User: The target is an EthD family reductase from a Chloroflexota bacterium, and the binder is a nanobody.

Target: MVKLTVLYDQPADPAAFEKYYLETHIPEHGQQIPNVIKLEANKAVGDNPPFYRSADLYFENMASFQAALAHPIGQAAVADLDNFAKDRYKILITEMQPIKSLATVKA

Starting design: QLQLVESGGGLVQAGGSLRLSCTASGSYLVIGWFRQGPGKEREFVAVIVGIDGSTYYVDSVKGRFTISRDNAKNTLYLQMNSLKSEDTAVYYCAARELHNYRLRQYWGKGTRVTVSS

Folding the sequences together gives this model.
């Protein structure tokens, strides 16, 4: 499983960021990206978090992620980041290392 | 920095064929072709996924255009058959790669294709 993470820095105008993010970026771009198994839109908790928000997009494997990136919808979604978070985000691409689940450790 | 150098553009009669090439100086997640016709926005044409070589095309070129690559030469090709006047455009090689926590889009300088009727 491959995960795309977008880490958003503190926006200059949080109200404008929230409006665009929730009303435009997610419904018109984030939710339309092909091959996404799960989409998480997260808000940092705490008094002075190192990032304002994160987004996590899960893909079955590297090939399905690269296909989504190649698709015009995926391309437009990446480009749309500059409409509300220009110069205020970082992208990470990670591969999942399987770890034994604590919820299933019974024996 | 990833560099992309296109070649192979020219003047061709409608119904004819042309082959474009793009040499890349490094690795990429995806690589492909875009085009910009006169007075139009740049549009997607075709792409190859870097890891497995899967291909995707805009509907208007399916069955006429074939994207391929030679990994030994790090070179991308676009075979354009059954060309139409609507295919007249500057064709750009483009690639995406993760650099400094950004999905960077890298562009070549473009190669002109003119289809006369």
């Amino acid at each position: 499983m491959v995960k795309l993470t977008v880490l958003y820095d503190q926006p200059a105008d949080p109200a404008a960021f929230e409006k665009y993010y929730l009303e435009t970026h997610i419904p018109e771009h984030g939710q339309q990206i092909p091959n996404v198994i799960k989409l998480e839109a997260n808000k940092a908790v705490g008094d002075n978090p190192p990032f304002y928000r994160s987004a996590d997009l899960y893909f079955e494997n590297m090939a399905s992620f690269q296909a989504a990136l190649a698709h015009p919808i995926g391309q437009a979604a990446v480009a749309d980041l500059d409409n509300f978070a220009k110069d205020r985000y970082k992208i990470l691409i990670t591969e999942m290392q399987p770890i034994k689940s604590l919820a299933t450790v019974k024996a | 920095q990833l560099q992309l150098v296109e070649s192979g553009g020219g003047l061709v009669q409608a119904g004819g064929s042309l082959r474009l090439s793009c040499t890349a100086s490094g690795s990429y997640l995806v690589i492909g072709w875009f085009r910009q016709g006169p007075g139009k926005e740049r549009e997607f044409v075709a792409v190859i996924v870097g890891i497995d070589g899967s291909t995707y095309y805009v509907d208007s070129v399916k069955g006429r255009f074939t994207i391929s690559r030679d990994n030994a030469k790090n070179t991308l090709y676009l075979q354009m058959n059954s060309l139409k006047s609507e295919d007249t455009a500057v064709y750009y090689c483009a690639a995406r790669e993760l650099h400094n926590y950004r999905l960077r889009q890298y562009w070549g300088k473009g190669t002109r294709v003119t289809v006369s009727s």

How does this design sit on the target?

Model: With each chain numbered sequentially, not by an antibody scheme, binder L29, V30, V47 and residues 49 to 51 lie against the target helix spanning M62 to A70. Binder R96 reaches target L69, Q75 and V78, while binder L98 and residues 101 to 103 meet the target strand from Y89 to I93. All structures and binding effects here are computed, and however plausible, none has been measured.

User: Call the best design so far the reference. What do the replacements V49I and L98D do?

Model: Binder V49 rests on target Q66 and A67, and L98 on target I91 and I93. Predicted affinity hardly moves, so the start remains the reference. I49 keeps both contacts, while D98 retains only I93. Losing I91 seems tolerable, though the replacements could offset each other.

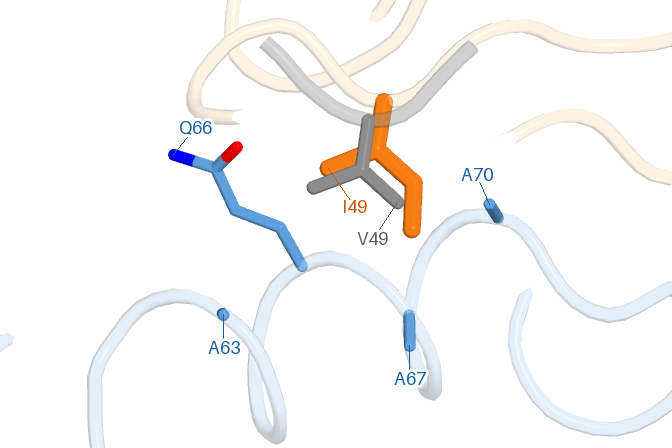
V49I is shown with the old side chain gray, the new one orange, and target A63, Q66, A67 and A70 blue. The close-ups each come from a single predicted structure, whose polar contacts are dashed; the text follows the consensus of the predictions, so the two can differ.

User: What about V49W with R96E?

Model: Binder V49 touches target Q66 and A67, and R96 spans target L69, Q75 and V78. The modelled interaction gets weaker. No reliable pose emerges, so the bulky tryptophan and the reversed charge are both only suspects.

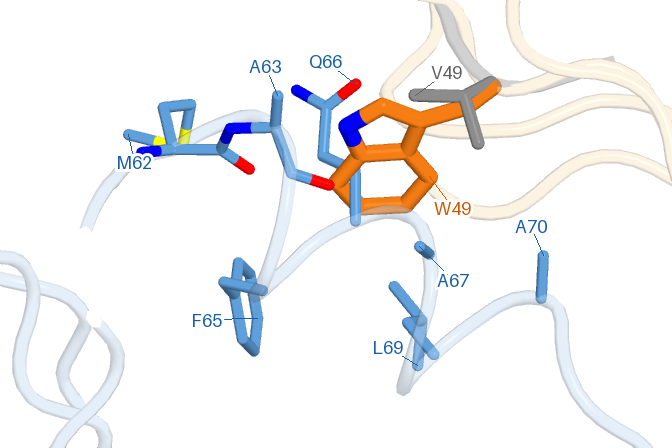
V49W is laid onto the earlier design's pose, near target Q66, A67 and A70.

User: And V49Q alone?

Model: This puts an amide where valine meets target Q66 and A67. Predicted affinity holds about level, and the reference stays. Q49 keeps both partners. Binder Y56 shifts from target A67 to A70 and H71, and binder F34 and F44 lose their contacts, suggesting some play at this edge.

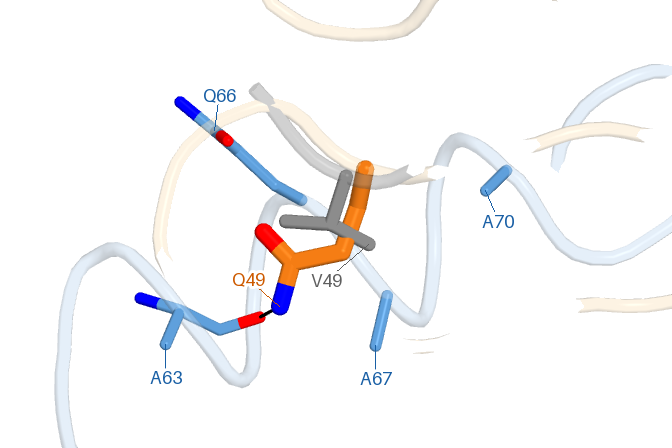
V49Q appears beside target A63, Q66, A67 and A70.

User: How does the trial of Y101E and R102K go?

Model: Binder Y101 touches target K90 and L92 and shares a backbone hydrogen bond with I91. Binder R102 lies against target Y89 and bonds to its backbone. Predicted affinity rises, and both replacements enter the reference. The hydrogen bonds survive, although E101 gives up L92 and binder F34 leaves target Q75. Glutamate may suit the positive charge of K90, but no salt bridge is seen and neither replacement is isolated.

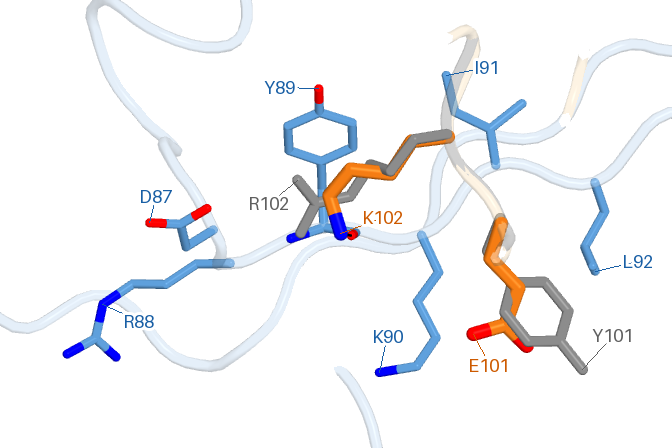
Y101E and R102K are shown along target D87 to L92.

User: What happens with V30T and R96D?

Model: In this reference, binder V30 contacts target L69 and A70, and R96 contacts target L69 and V78. The modelled interaction gets much weaker, with no dependable pose. A hydroxyl and a short, negative side chain probably make a poor cover for this nonpolar patch.

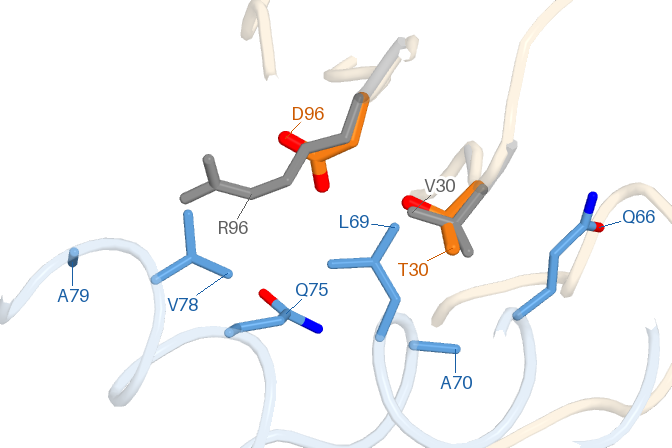
V30T and R96D are overlaid on the earlier design's pose, with target L69, A70, Q75 and V78.

User: What does V49I do by itself?

Model: The valine still sits on target Q66 and A67. Predicted affinity falls. Isoleucine keeps both and adds target A70, so the contacts do not explain the loss. Touching more residues need not mean fitting better.

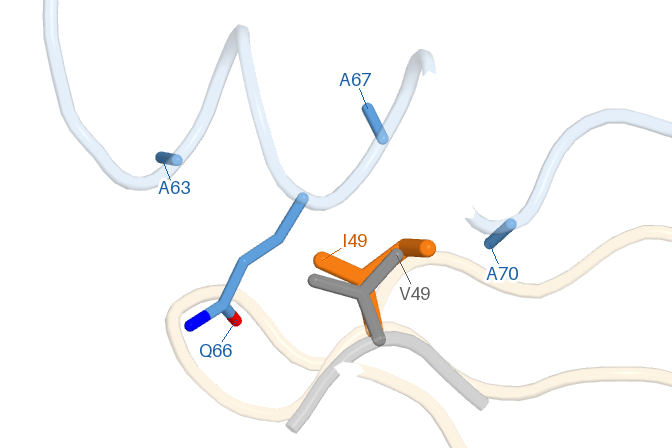
V49I is drawn with target A63, Q66, A67 and A70.

User: And L103D?

Model: Binder L103 nestles among target L69, V78 and I91, where helices and strand meet. Predicted affinity falls sharply, and the binder's placement becomes uncertain. The likely cause is that a carboxylate must shed water to enter this hydrophobic site, with no charged partner in return.

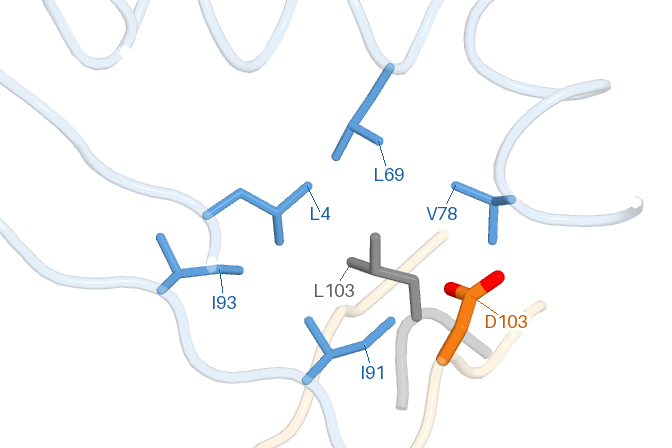
L103D is shown among target L4, L69, V78, I91 and I93.

User: How about L29Y with V49L?

Model: Binder L29 lies on target Q66 and L69, and V49 on target Q66 and A67. The pair makes the modelled interaction weaker. Y29 reaches target M62, F65, Q66 and I93 but leaves L69. L49 keeps its partners, and binder F44 loses target P72. Given V49I alone, the larger aliphatic residue at 49 may be responsible.

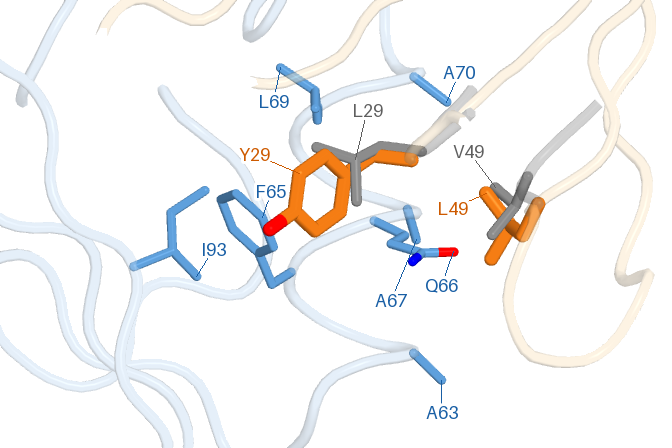
L29Y and V49L appear with target F65, Q66, A67, L69 and I93.

User: What comes of V30F and R96V?

Model: Binder V30 and R96 together cover target L69, A70 and V78. There is a large fall in predicted affinity, and no trustworthy pose. Phenylalanine may crowd the helix, or valine may be too short to cover what arginine does.

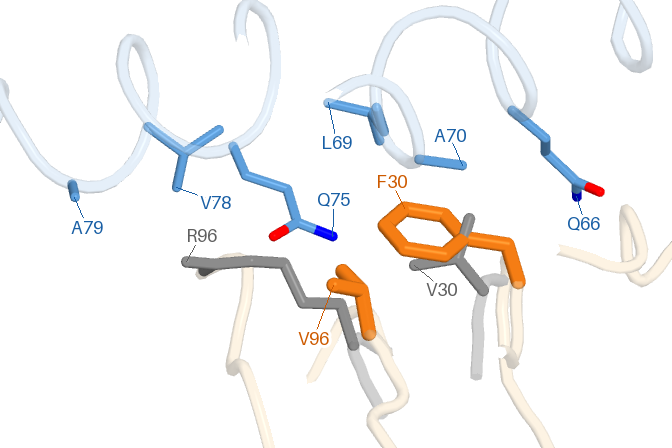
V30F and R96V are drawn near target L69, A70, Q75 and V78.

User: And G50L with K102Y?

Model: Binder G50 hydrogen-bonds through its backbone to target Q66, while K102 touches target Y89 and bonds to its backbone. The modelled interaction gets far weaker. The pose is unresolved, so crowding by either new side chain is only a guess.

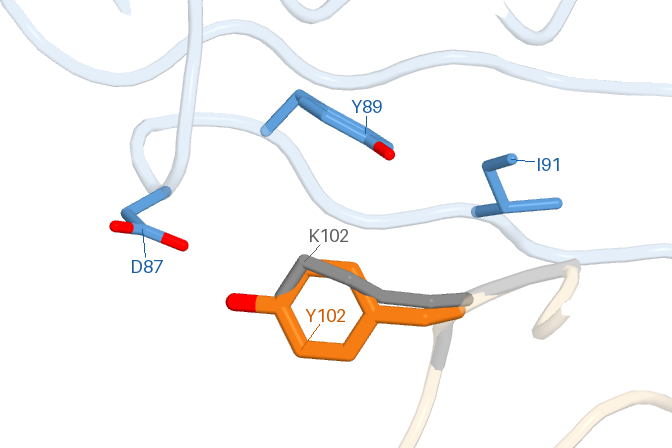
K102Y is shown with target D87, Y89 and I91.

User: What about G50A?

Model: This adds a methyl to the glycine whose backbone bonds to target Q66. Predicted affinity rises, and A50 joins the reference. The bond remains and no contact is added. Alanine may steady the loop, since it allows fewer backbone shapes than glycine.

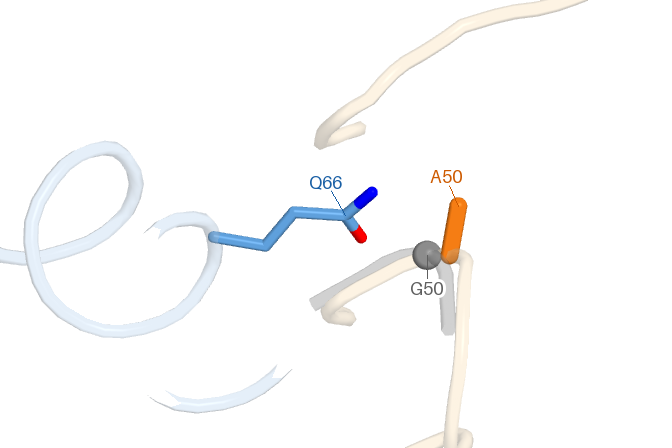
G50A appears next to target Q66.

User: How do L29Y and S54A fare?

Model: Binder L29 touches target Q66 and L69, while binder S54 has no lasting contact. The modelled interaction gets stronger, and both are carried forward. Y29 now keeps Q66 and L69 while adding target F65 and I93, and A54 stays off the interface. Binder L103 also gains F65, though binder F44 and V49 lose target P72 and A67, respectively. The ring plausibly helps by bridging helix and strand, which would point to V49L in the earlier pairing, but S54A may contribute.

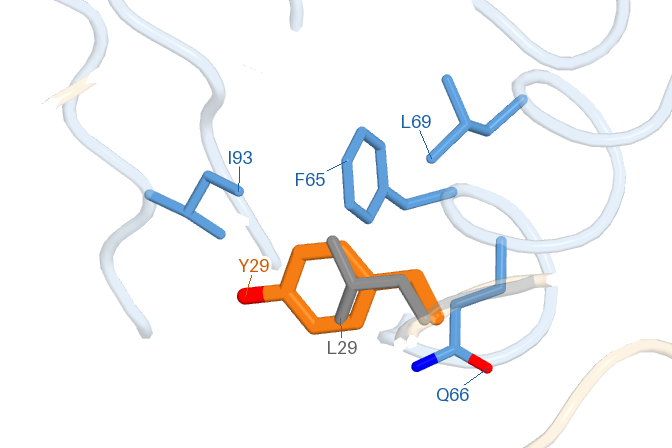
L29Y is shown with target F65, Q66, L69 and I93.

User: What do V47L and I51S do?

Model: Binder V47 touches target A70. Binder I51 covers target M62, A63 and Q66, with a backbone bond to Q66. Predicted affinity falls steeply. L47 still meets A70, while S51 trades packing against Q66 for another hydrogen bond to it. Binder D52 gains target A63, and R96 loses target V78. The extra bond may not repay the lost nonpolar surface, or leucine may nudge the binder aside.

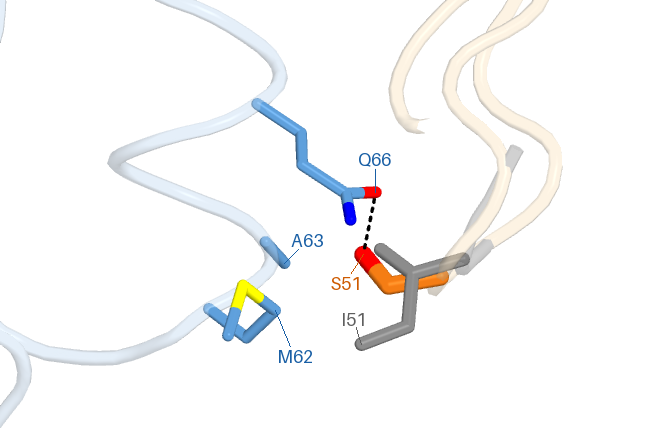
I51S is drawn beside target M62, A63 and Q66.

User: And I51V with R96M?

Model: Binder I51 has those same contacts, and R96 now lies along target L69, Q75 and V78, hydrogen-bonding to Q75. The modelled interaction is about unchanged, so the reference stands. V51 preserves the isoleucine's contacts. M96 keeps Q75 and V78, and among other small shifts, binder Q105 supplies a bond to Q75. Reach may therefore matter more than positive charge at 96.

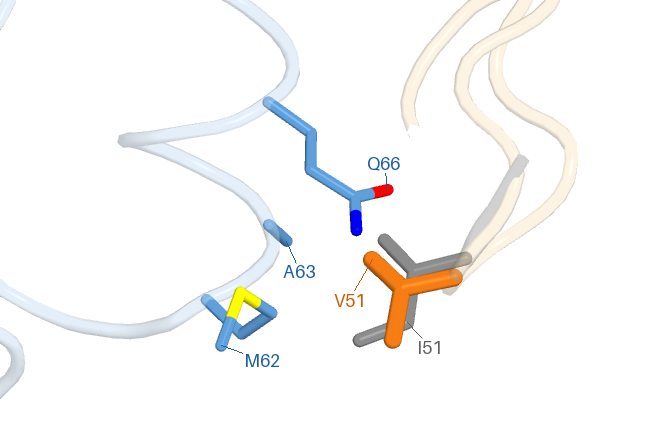
I51V is shown against target M62, A63 and Q66.

User: What about Y29W and D52V?

Model: Binder Y29 contacts target F65, Q66, L69 and I93, whereas D52 only grazes target A63. The modelled interaction becomes much weaker. Both new residues keep those partners, but binder R96 loses target L69 and L103 loses target F65, while binder F44 and V49 regain contacts. The larger ring may displace its neighbours, though removing the aspartate could also matter.

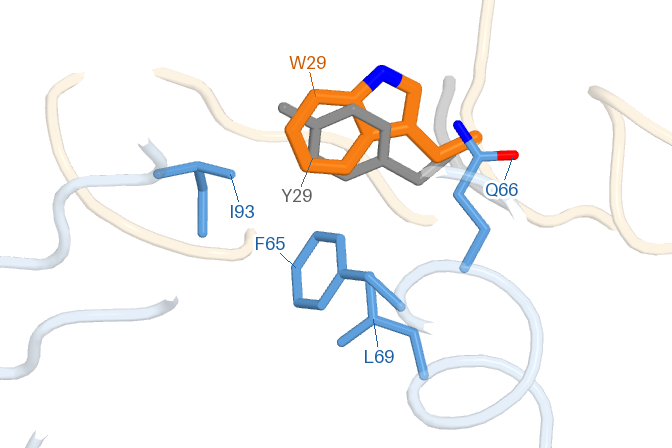
Y29W appears among target F65, Q66, L69 and I93.

User: How does the trial of R96K and L98K turn out?

Model: Binder R96 lies over target L69, Q75 and V78, and L98 over target I91 and I93. Predicted affinity falls a long way. K96 merely brushes its partners and lacks the Q75 bond, and K98 loses I93. Lysine's charged tip probably suits these largely nonpolar surfaces poorly.

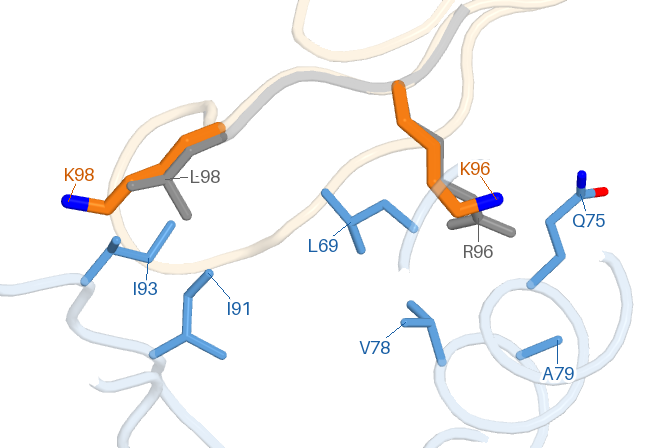
R96K and L98K are shown with target L69, Q75, V78, I91 and I93.

User: And A50E with K102R?

Model: Binder A50 makes the backbone bond to target Q66, and K102 leans on target Y89. The result is a far weaker modelled interaction. E50 keeps its bond, and R102 even adds a salt bridge to target D87 and a bond to the Y89 backbone, though binder L103 loses target F65. Since the starting design accommodates arginine at 102, the larger, charged glutamate at 50 is the likelier cause.

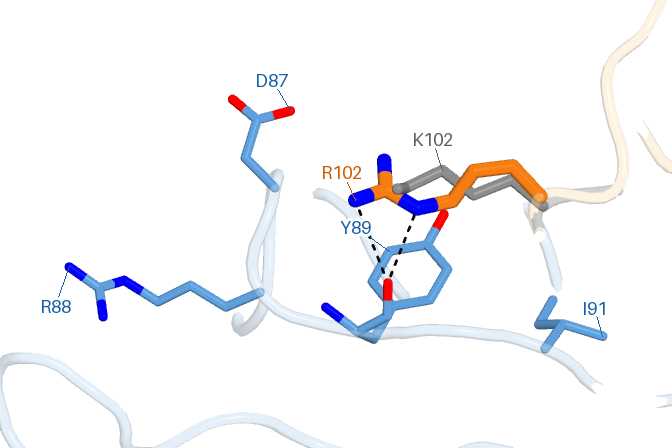
K102R is drawn with target D87, R88, Y89 and I91.

User: Which design comes out best, and what does this target want from a binder?

Model: The best carries L29Y, G50A, S54A, Y101E and R102K, with predicted affinity far above the start.

Final design: QLQLVESGGGLVQAGGSLRLSCTASGSYYVIGWFRQGPGKEREFVAVIVAIDGATYYVDSVKGRFTISRDNAKNTLYLQMNSLKSEDTAVYYCAARELHNEKLRQYWGKGTRVTVSS

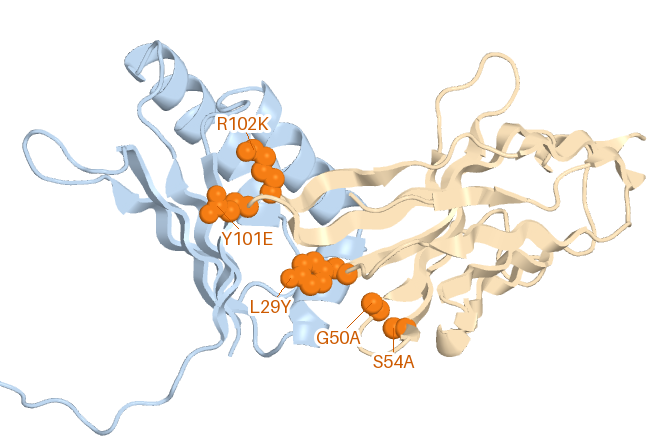
The final complex has the target pale blue and the binder pale orange, with side chains that differ from the start as orange spheres.

The predictions favor nonpolar cover over target F65, L69, V78, I91 and I93, supplied by binder Y29, V30, L98 and L103, with a long arginine or possibly methionine at 96. Along the helix around target Q66, they favor compact binder residues: valine at 47 and 49, alanine at 50, and isoleucine or valine at 51. Backbone hydrogen bonds tie binder 50 and 51 to target Q66, and binder 101 to target I91, where the binder pair E101 and K102 is preferred.

They argue most directly against aspartate at binder 103 and give no reward for enlarging 49. Less certainly, because the replacements come in pairs, they disfavor acidic or short residues or lysine at 96, large residues at 50, serine at 51 and tryptophan at 29. An added hydrogen bond or salt bridge does not ensure higher predicted affinity when the surrounding packing suffers.